# Side-chain replacements in a minibinder against Golgin subfamily A member 6-like protein 22

The target was Golgin subfamily A member 6-like protein 22 isoform X2, from Euteleosteomorpha.

Target sequence: MDHVIRFEGIPMSKSMRGMCKEEDYAFLGEKEKRPKETETLGEDWKEDKVERVWRRRERAQQEEERLRELEESKKEKEQRWRHHVAELASTQEQRLRDRLARLRRFRDFQRSVLEEEMSLQTDSESSQALDQLLTRI

Starting minibinder sequence: NEDDEFWADIQETFQEVLRLLLRRLRRSGGGSAERRKRIIDRFKAEFEVMYKDWIEEDKKNEKEKKELEELEEDQSDDSSDKKKKKKR

Predicted structure:
Amino acid sequence: MDHVIRFEGIPMSKSMRGMCKEEDYAFLGEKEKRPKETETLGEDWKEDKVERVWRRRERAQQEEERLRELEESKKEKEQRWRHHVAELASTQEQRLRDRLARLRRFRDFQRSVLEEEMSLQTDSESSQALDQLLTRI
Amino acid sequence: NEDDEFWADIQETFQEVLRLLLRRLRRSGGGSAERRKRIIDRFKAEFEVMYKDWIEEDKKNEKEKKELEELEEDQSDDSSDKKKKKKR
């Protein structure tokens, strides 16, 4: 314990410079900076520290708000995307139903044409071909 | 898919019916020939309308499918803030 305190005055060599950060010595700097300077300087230093804490808090609050806004924007985009996909799927389903309805109407028209031709007198080969087509439809 | 099969069946049946109607027209005379010609003309006209509608709808579907695929890619890119800048 006492030997460690004595060695605290040993200067950090260049080879150890990466291990000593200014933040690691911040608490020591506060004790060393307690030199017997004027109260005015001490209060200026405290006012700067309070402003730094306030700015850090303000930045943290702004970052939280930014993250909330980003999350809300992401949710809104996803909701719009889901809604757009659903609309597109519904539109395609309606178009498919319309296409099938048109095909069925044309099939009904084909059958109507074949039935009219069956009513006209013709040879037996033509009647058999018409009958086969009517069965398919 | 089922739509394409149904469409193919319609096209095949149309061709067979048209061939049969043309053969009967060649064998007919008088007022019967005129009536058959009108039926054939209407039959072909109705098919041409349906064929054009089918082709136009296929183009719309392909365009919308590509648009949907682009939207899905944009949604995936928007999951990161950095990718918003890359879209423009």

All structures and binding outcomes reported here were computed, and none was measured.

## 1. L20E

L20, in the binder's first helix, rested against target A129 and L130 and was replaced by glutamate. The binder bearing L20E was predicted to bind far worse than the starting design, which remained the incumbent. The variant could not be placed reliably on the target. A carboxylate was probably too costly to strip of water beside these nonpolar side chains.

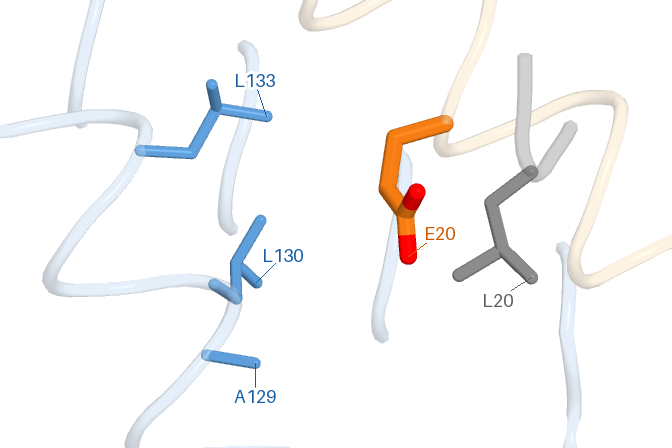
L20E with target A129, L130 and L133, showing the old side chain in gray, the new one in orange and target residues in blue. Here and below, any dashes link polar atoms that lie close in one sampled model; only those that persist from model to model count as bonds in the text.

## 2. F14I

F14I exchanged a first-helix phenylalanine, which touched target F106, for isoleucine. Its predicted effect on binding was strongly detrimental, and it was not kept. No dependable bound structure emerged. Since isoleucine is also nonpolar, the size or flat face of the ring probably mattered beyond its hydrophobicity.

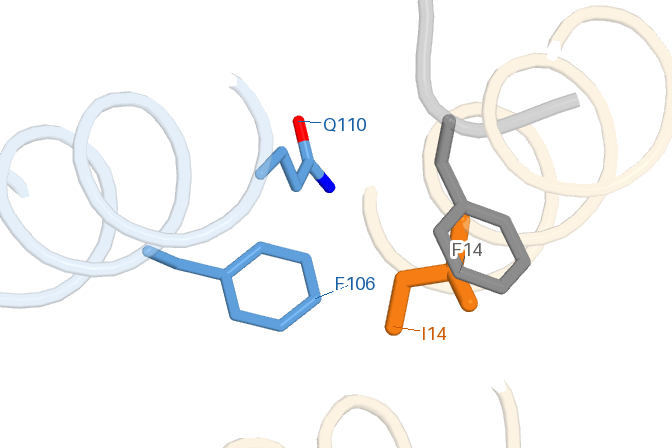
F14I with target F106 and Q110.

## 3. W7L

W7 of the binder's first helix lay against target L103 and was changed to leucine. W7L strongly disfavored binding in the model, and the incumbent stood. The complex was too uncertain for contacts to be assigned. Leucine may have been too small to replace the broad indole surface over L103.

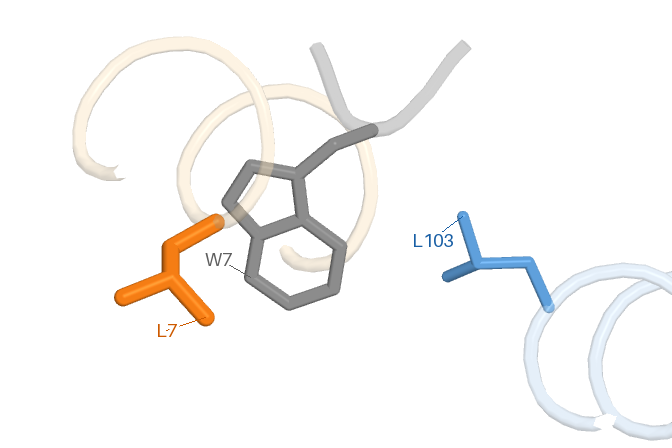
W7L with target L103, the variant superimposed on the earlier design's pose.

## 4. E46K

E46K reversed the charge of a residue in the binder's second helix that contacted target F106 and F109. This variant was predicted to bind far less well than the incumbent and was discarded. Its position on the target was unresolved, and the original contacts with aromatic rings did not explain a charge preference. Repulsion from this arginine-rich stretch of the target was one possibility.

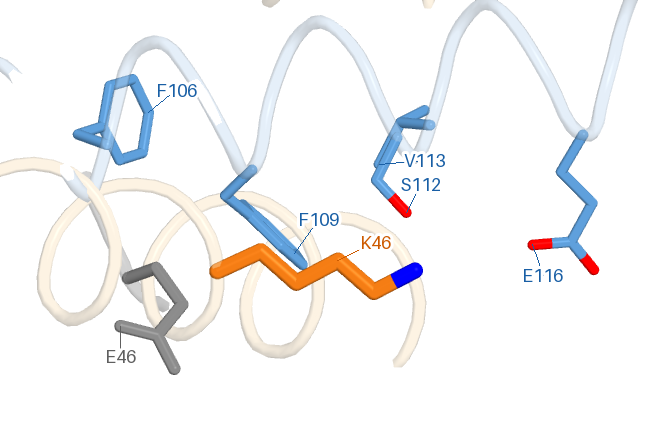
E46K with target F106, F109, S112, V113 and E116, the variant superimposed on the earlier design's pose.

## 5. F14E

Binder F14, the neighbor of target F106, was next replaced by glutamate. The computed effect on binding was severely detrimental, so phenylalanine stayed. Again, no trustworthy complex was obtained. That both a nonpolar and a charged replacement fared so poorly pointed to loss of the ring as the shared cause.

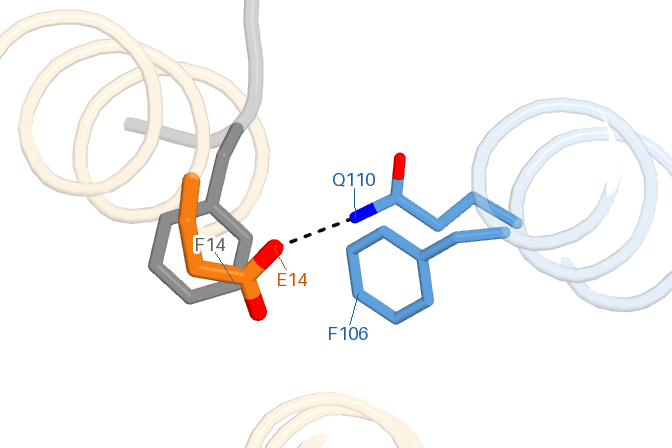
F14E with target F106 and Q110.

## 6. L21N

L21N placed asparagine at a first-helix position where leucine met target V113 and E117. The replacement was predicted to disfavor binding heavily and was not adopted. The model gave no reliable bound arrangement. A small polar amide was probably a poor substitute for leucine against V113 and the aliphatic part of E117.

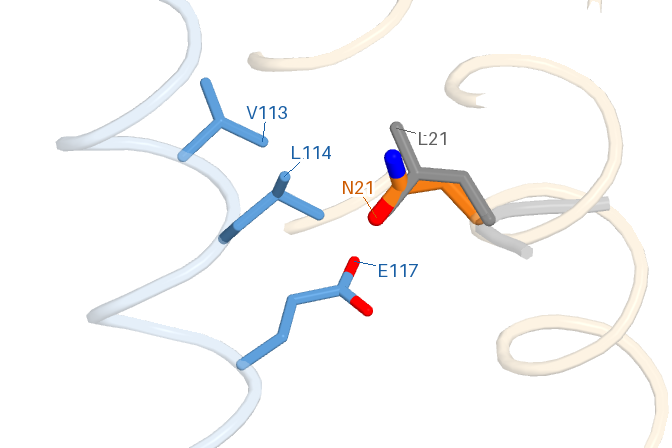
L21N with target V113, L114 and E117.

## 7. S32L

S32, near the start of the binder's second helix, had no persistent contact with the target and was changed to leucine. The binder bearing S32L was predicted to bind better than the incumbent and took its place.

L32 reached target L120, which suggested that it extended the nonpolar interface. Elsewhere, binder D9 and E12 gained salt bridges to target R136, while binder E57 no longer leaned on target R99.

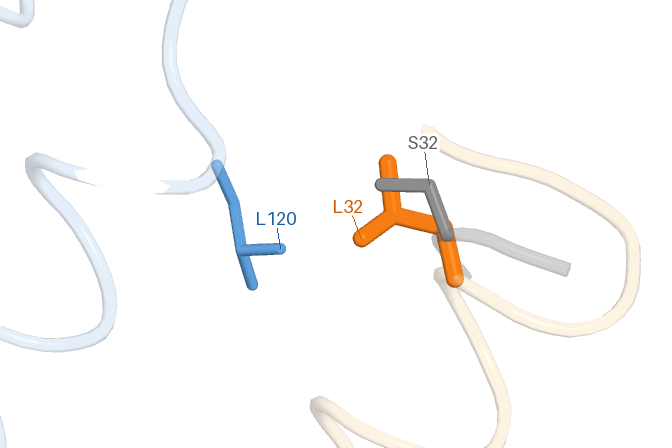
S32L with target L120.

## 8. I39L

On the S32L background, I39L altered a second-helix residue that sat against target V113 and E116. The predicted effect on binding was favorable, and S32L+I39L became the incumbent.

L39 kept these neighbors and also touched target E117. Binder R24 gained hydrogen bonds to target Q121 and the S126 backbone, along with contact with L130, although losses included the salt bridge from binder E16 to target R136. Moving the side-chain branch away from the backbone may have allowed a closer fit, and leucine also tends to favor helices more than isoleucine does.

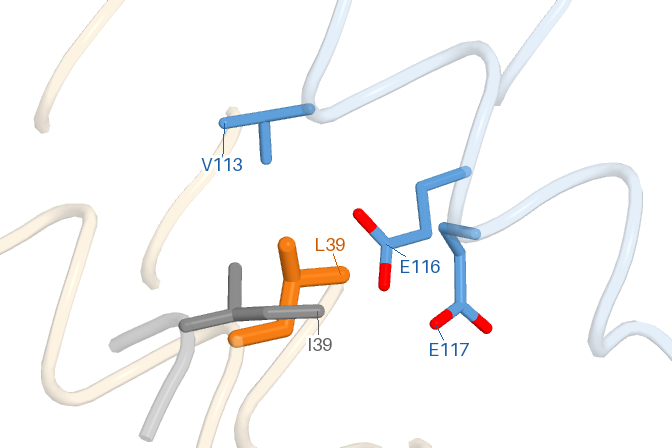
I39L with target V113, E116 and E117.

## 9. I10M

Binder I10, in the first helix, was replaced by methionine. It had contacted target L103 and F106, with a backbone hydrogen bond to Q110. I10M disfavored binding in the prediction and was not carried forward.

M10 still touched L103 and F106 and reached target R107, but the bond to Q110 was gone, as were the hydrogen bonds of binder R24. The longer, more flexible side chain may have shifted the seating of the helix.

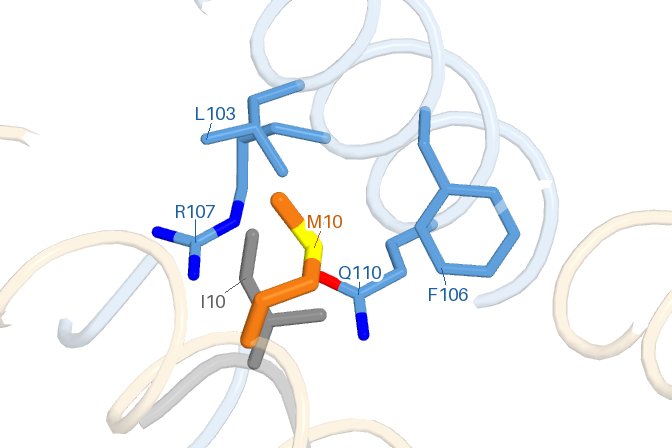
I10M with target L103, F106, R107 and Q110.

## 10. D9E

D9E lengthened an acidic first-helix residue that formed salt bridges with target R107 and R136. The variant was predicted to bind about as well as the incumbent, which was retained.

E9 paired only with R136, while binder E16 recovered its own bridge to that arginine. The preserved charge and rearranged pairing may have offset the loss at R107.

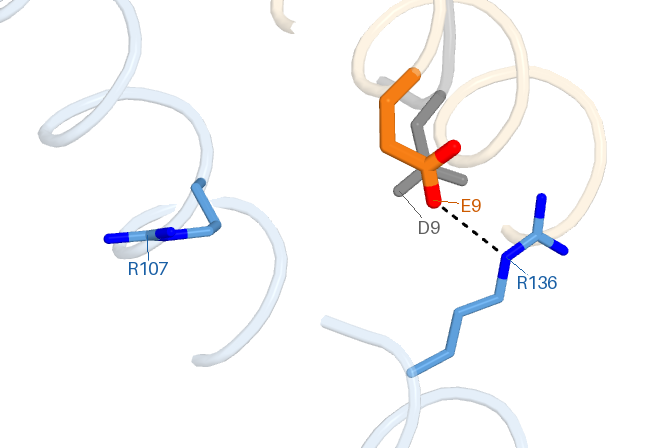
D9E with target R107 and R136.

## 11. R36L

R36, in the binder's second helix, formed salt bridges with target E117 and E125 and was changed to leucine. The modelled effect on binding was detrimental, and arginine was kept.

L36 only grazed E117, and binder R24 lost its hydrogen bonds to target Q121 and S126. Added contacts elsewhere apparently did not compensate for removing a positive charge from this acidic patch.

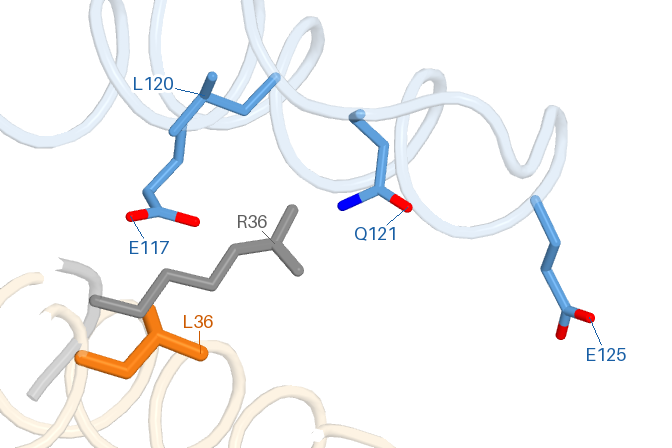
R36L with target E117, L120, Q121 and E125.

## 12. K82A

K82A shortened a lysine in the binder's C-terminal loop that made no lasting contact with the target. Its predicted influence on binding was neutral, and the incumbent was unchanged. A82 likewise found no steady partner, so the position probably contributed little to the interface.

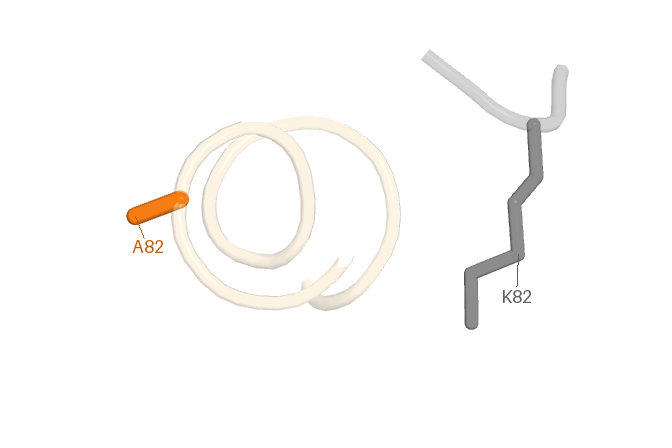
K82A with the old binder superimposed on the new pose and no target residue near enough to draw.

## 13. V17Y

V17, a first-helix residue in contact with target L114, was replaced by tyrosine. The binder bearing V17Y was expected to bind less well than the incumbent and was set aside.

Y17 touched target L133 as well as L114, but binder R24 lost its hydrogen bonds and binder R36 its bridge to target E125. The bulky ring may have gained its extra contact by disturbing the fit nearby.

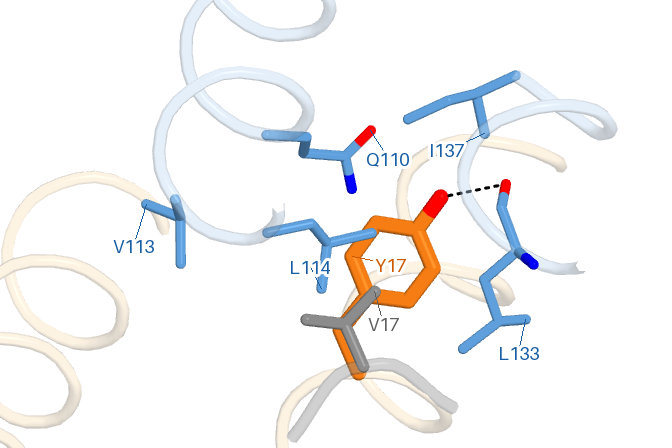
V17Y with target Q110, V113, L114, L133 and I137.

## 14. E64D

E64D shortened a second-helix glutamate that formed a salt bridge with target R95. The computed effect on binding was neutral, and the replacement was not adopted.

D64 preserved the bridge, although binder L71 no longer rested on target W81. Either acidic side chain seemed able to reach the flexible arginine.

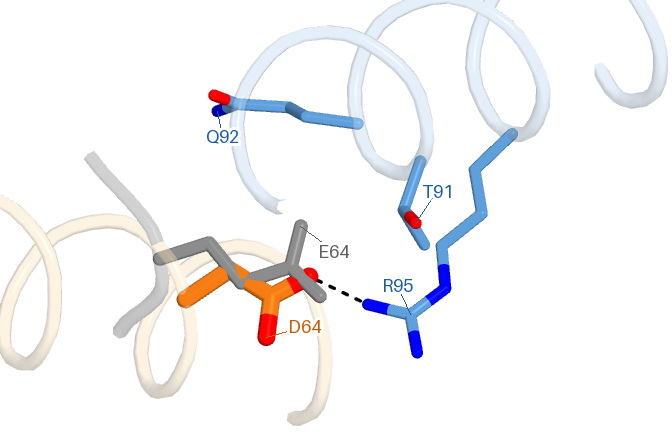
E64D with target T91, Q92 and R95.

## 15. R36Y

Binder R36, the salt-bridge partner of target E117 and E125, was this time changed to tyrosine. R36Y was predicted to disfavor binding, and the incumbent stood.

Y36 lay against E117 and hydrogen-bonded to it. Binder L32 lost contact with target L120, and the hydrogen bonds of binder R24 disappeared. Together with R36L, this suggested that neither nonpolar contact nor an uncharged hydrogen-bond donor could stand in for the positive charge.

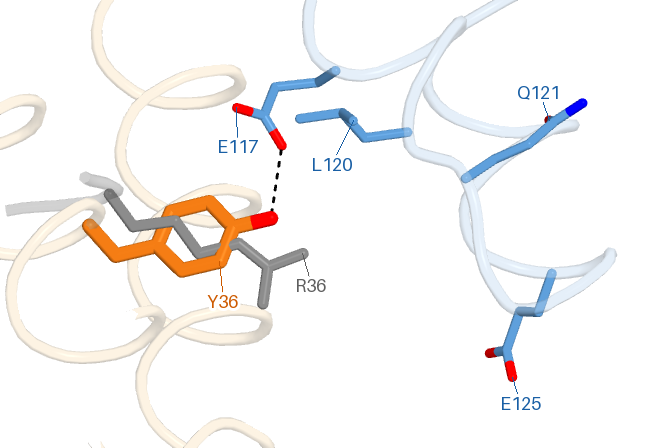
R36Y with target E117, L120, Q121 and E125.

## 16. R24Y

R24Y replaced a first-helix arginine that touched target E117 and L130, formed a salt bridge with E117, and hydrogen-bonded to Q121 and the S126 backbone. The variant was predicted to hold the target about as well as the incumbent and did not displace it.

Y24 lay across E117, Q121, S126 and L130, so ring packing may have compensated for the lost polar interactions. Binder E16 and R35 also gained salt bridges to target R136 and E116, respectively, while binder R36 lost its bridge to E125. Loss of the R24 hydrogen bonds was therefore unlikely to be the whole explanation for the earlier setbacks in which it occurred.

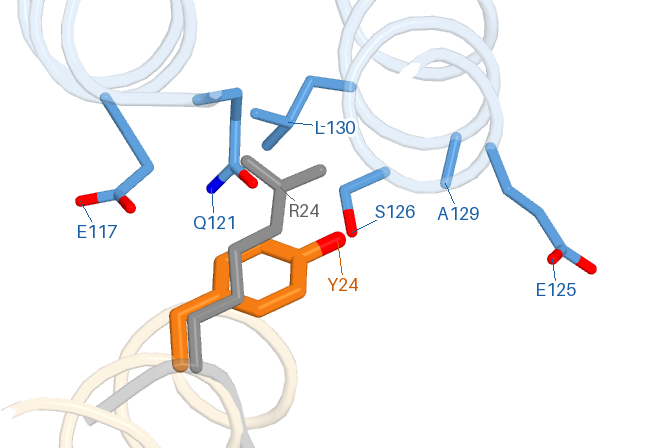
R24Y with target E117, Q121, E125, S126, A129 and L130.

## 17. E67N

E67, far along the binder's second helix, had no stable target partner and was changed to asparagine. The predicted effect on binding was neutral, and E67 stayed. N67 did not engage the target consistently either, which probably explained why removing the charge mattered little.

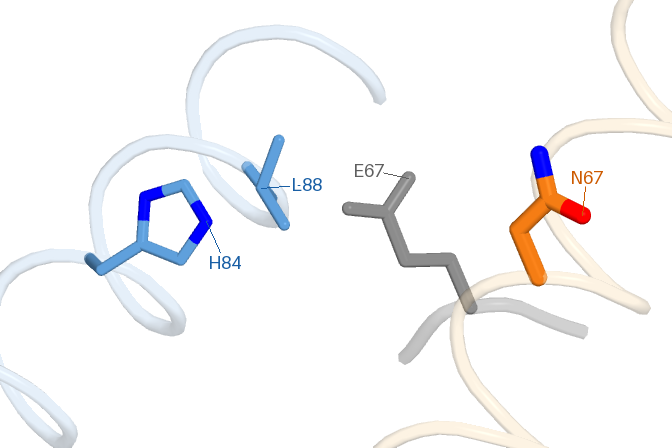
E67N with target H84 and L88.

## 18. E57D

E57D shortened a second-helix residue that formed salt bridges with target R99 and R102. It had a neutral influence on modelled binding and was not carried forward.

D57 maintained both pairings, and binder K60 came to rest against target R95. Charge appeared to matter more than side-chain length here, although no uncharged replacement was tested.

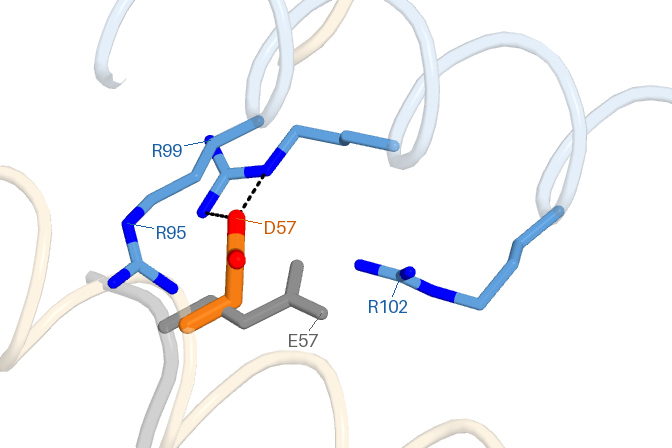
E57D with target R95, R99 and R102.

## 19. D3S

D3, at the beginning of the binder's first helix, touched target L103 and was replaced by serine. The binder bearing D3S was predicted to bind about as well as the incumbent, which was kept.

S3 contacted target L100 instead, while binder F6 lost its contact with that leucine. The aspartate had formed no salt bridge with the target, so its charge was probably dispensable.

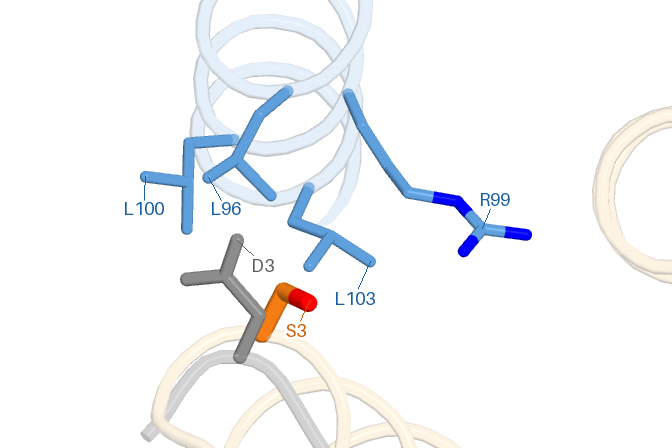
D3S with target L96, R99, L100 and L103.

## Final design and the target's preferences

The best design was S32L+I39L. It was predicted to bind far better than the starting design, and its interface was modelled with confidence.

Final sequence: NEDDEFWADIQETFQEVLRLLLRRLRRSGGGLAERRKRLIDRFKAEFEVMYKDWIEEDKKNEKEKKELEELEEDQSDDSSDKKKKKKR

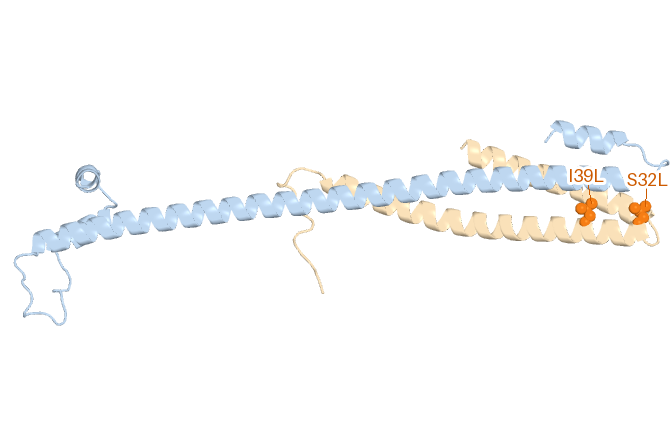
The whole final complex, with the target in pale blue, the binder in pale orange and the side chains changed by S32L+I39L as orange spheres.

The predictions favored a nonpolar face on the binder's first helix. This meant large aromatics at W7 and F14, initially beside target L103 and F106, and leucines at positions 20 and 21, beside target A129 and L130 and target V113 and E117, respectively. These sites were tested only in the starting design, and F14 had no steady target contact in the final one, so its role may have been partly structural. Compact, branched side chains were preferred at binder I10 and V17. On the second helix, leucine improved predicted binding at position 32, against target L120, and at position 39, against target V113, E116 and E117.

Around this core, the predictions favored arginine at binder position 36, facing target E117 and E125, and glutamate over lysine at position 46. Binder positions 9, 57 and 64 paired with target arginines and accepted either acidic residue. Position 24 accepted arginine or tyrosine, and the replacements tried at positions 3, 67 and 82 made little difference.

The predictions argued against removing the aromatic rings at binder positions 7 and 14, putting charged or polar groups at 20 and 21, enlarging 10 and 17, neutralizing 36 or reversing the charge at 46. They favored added nonpolar contact where it left the surrounding fit largely intact.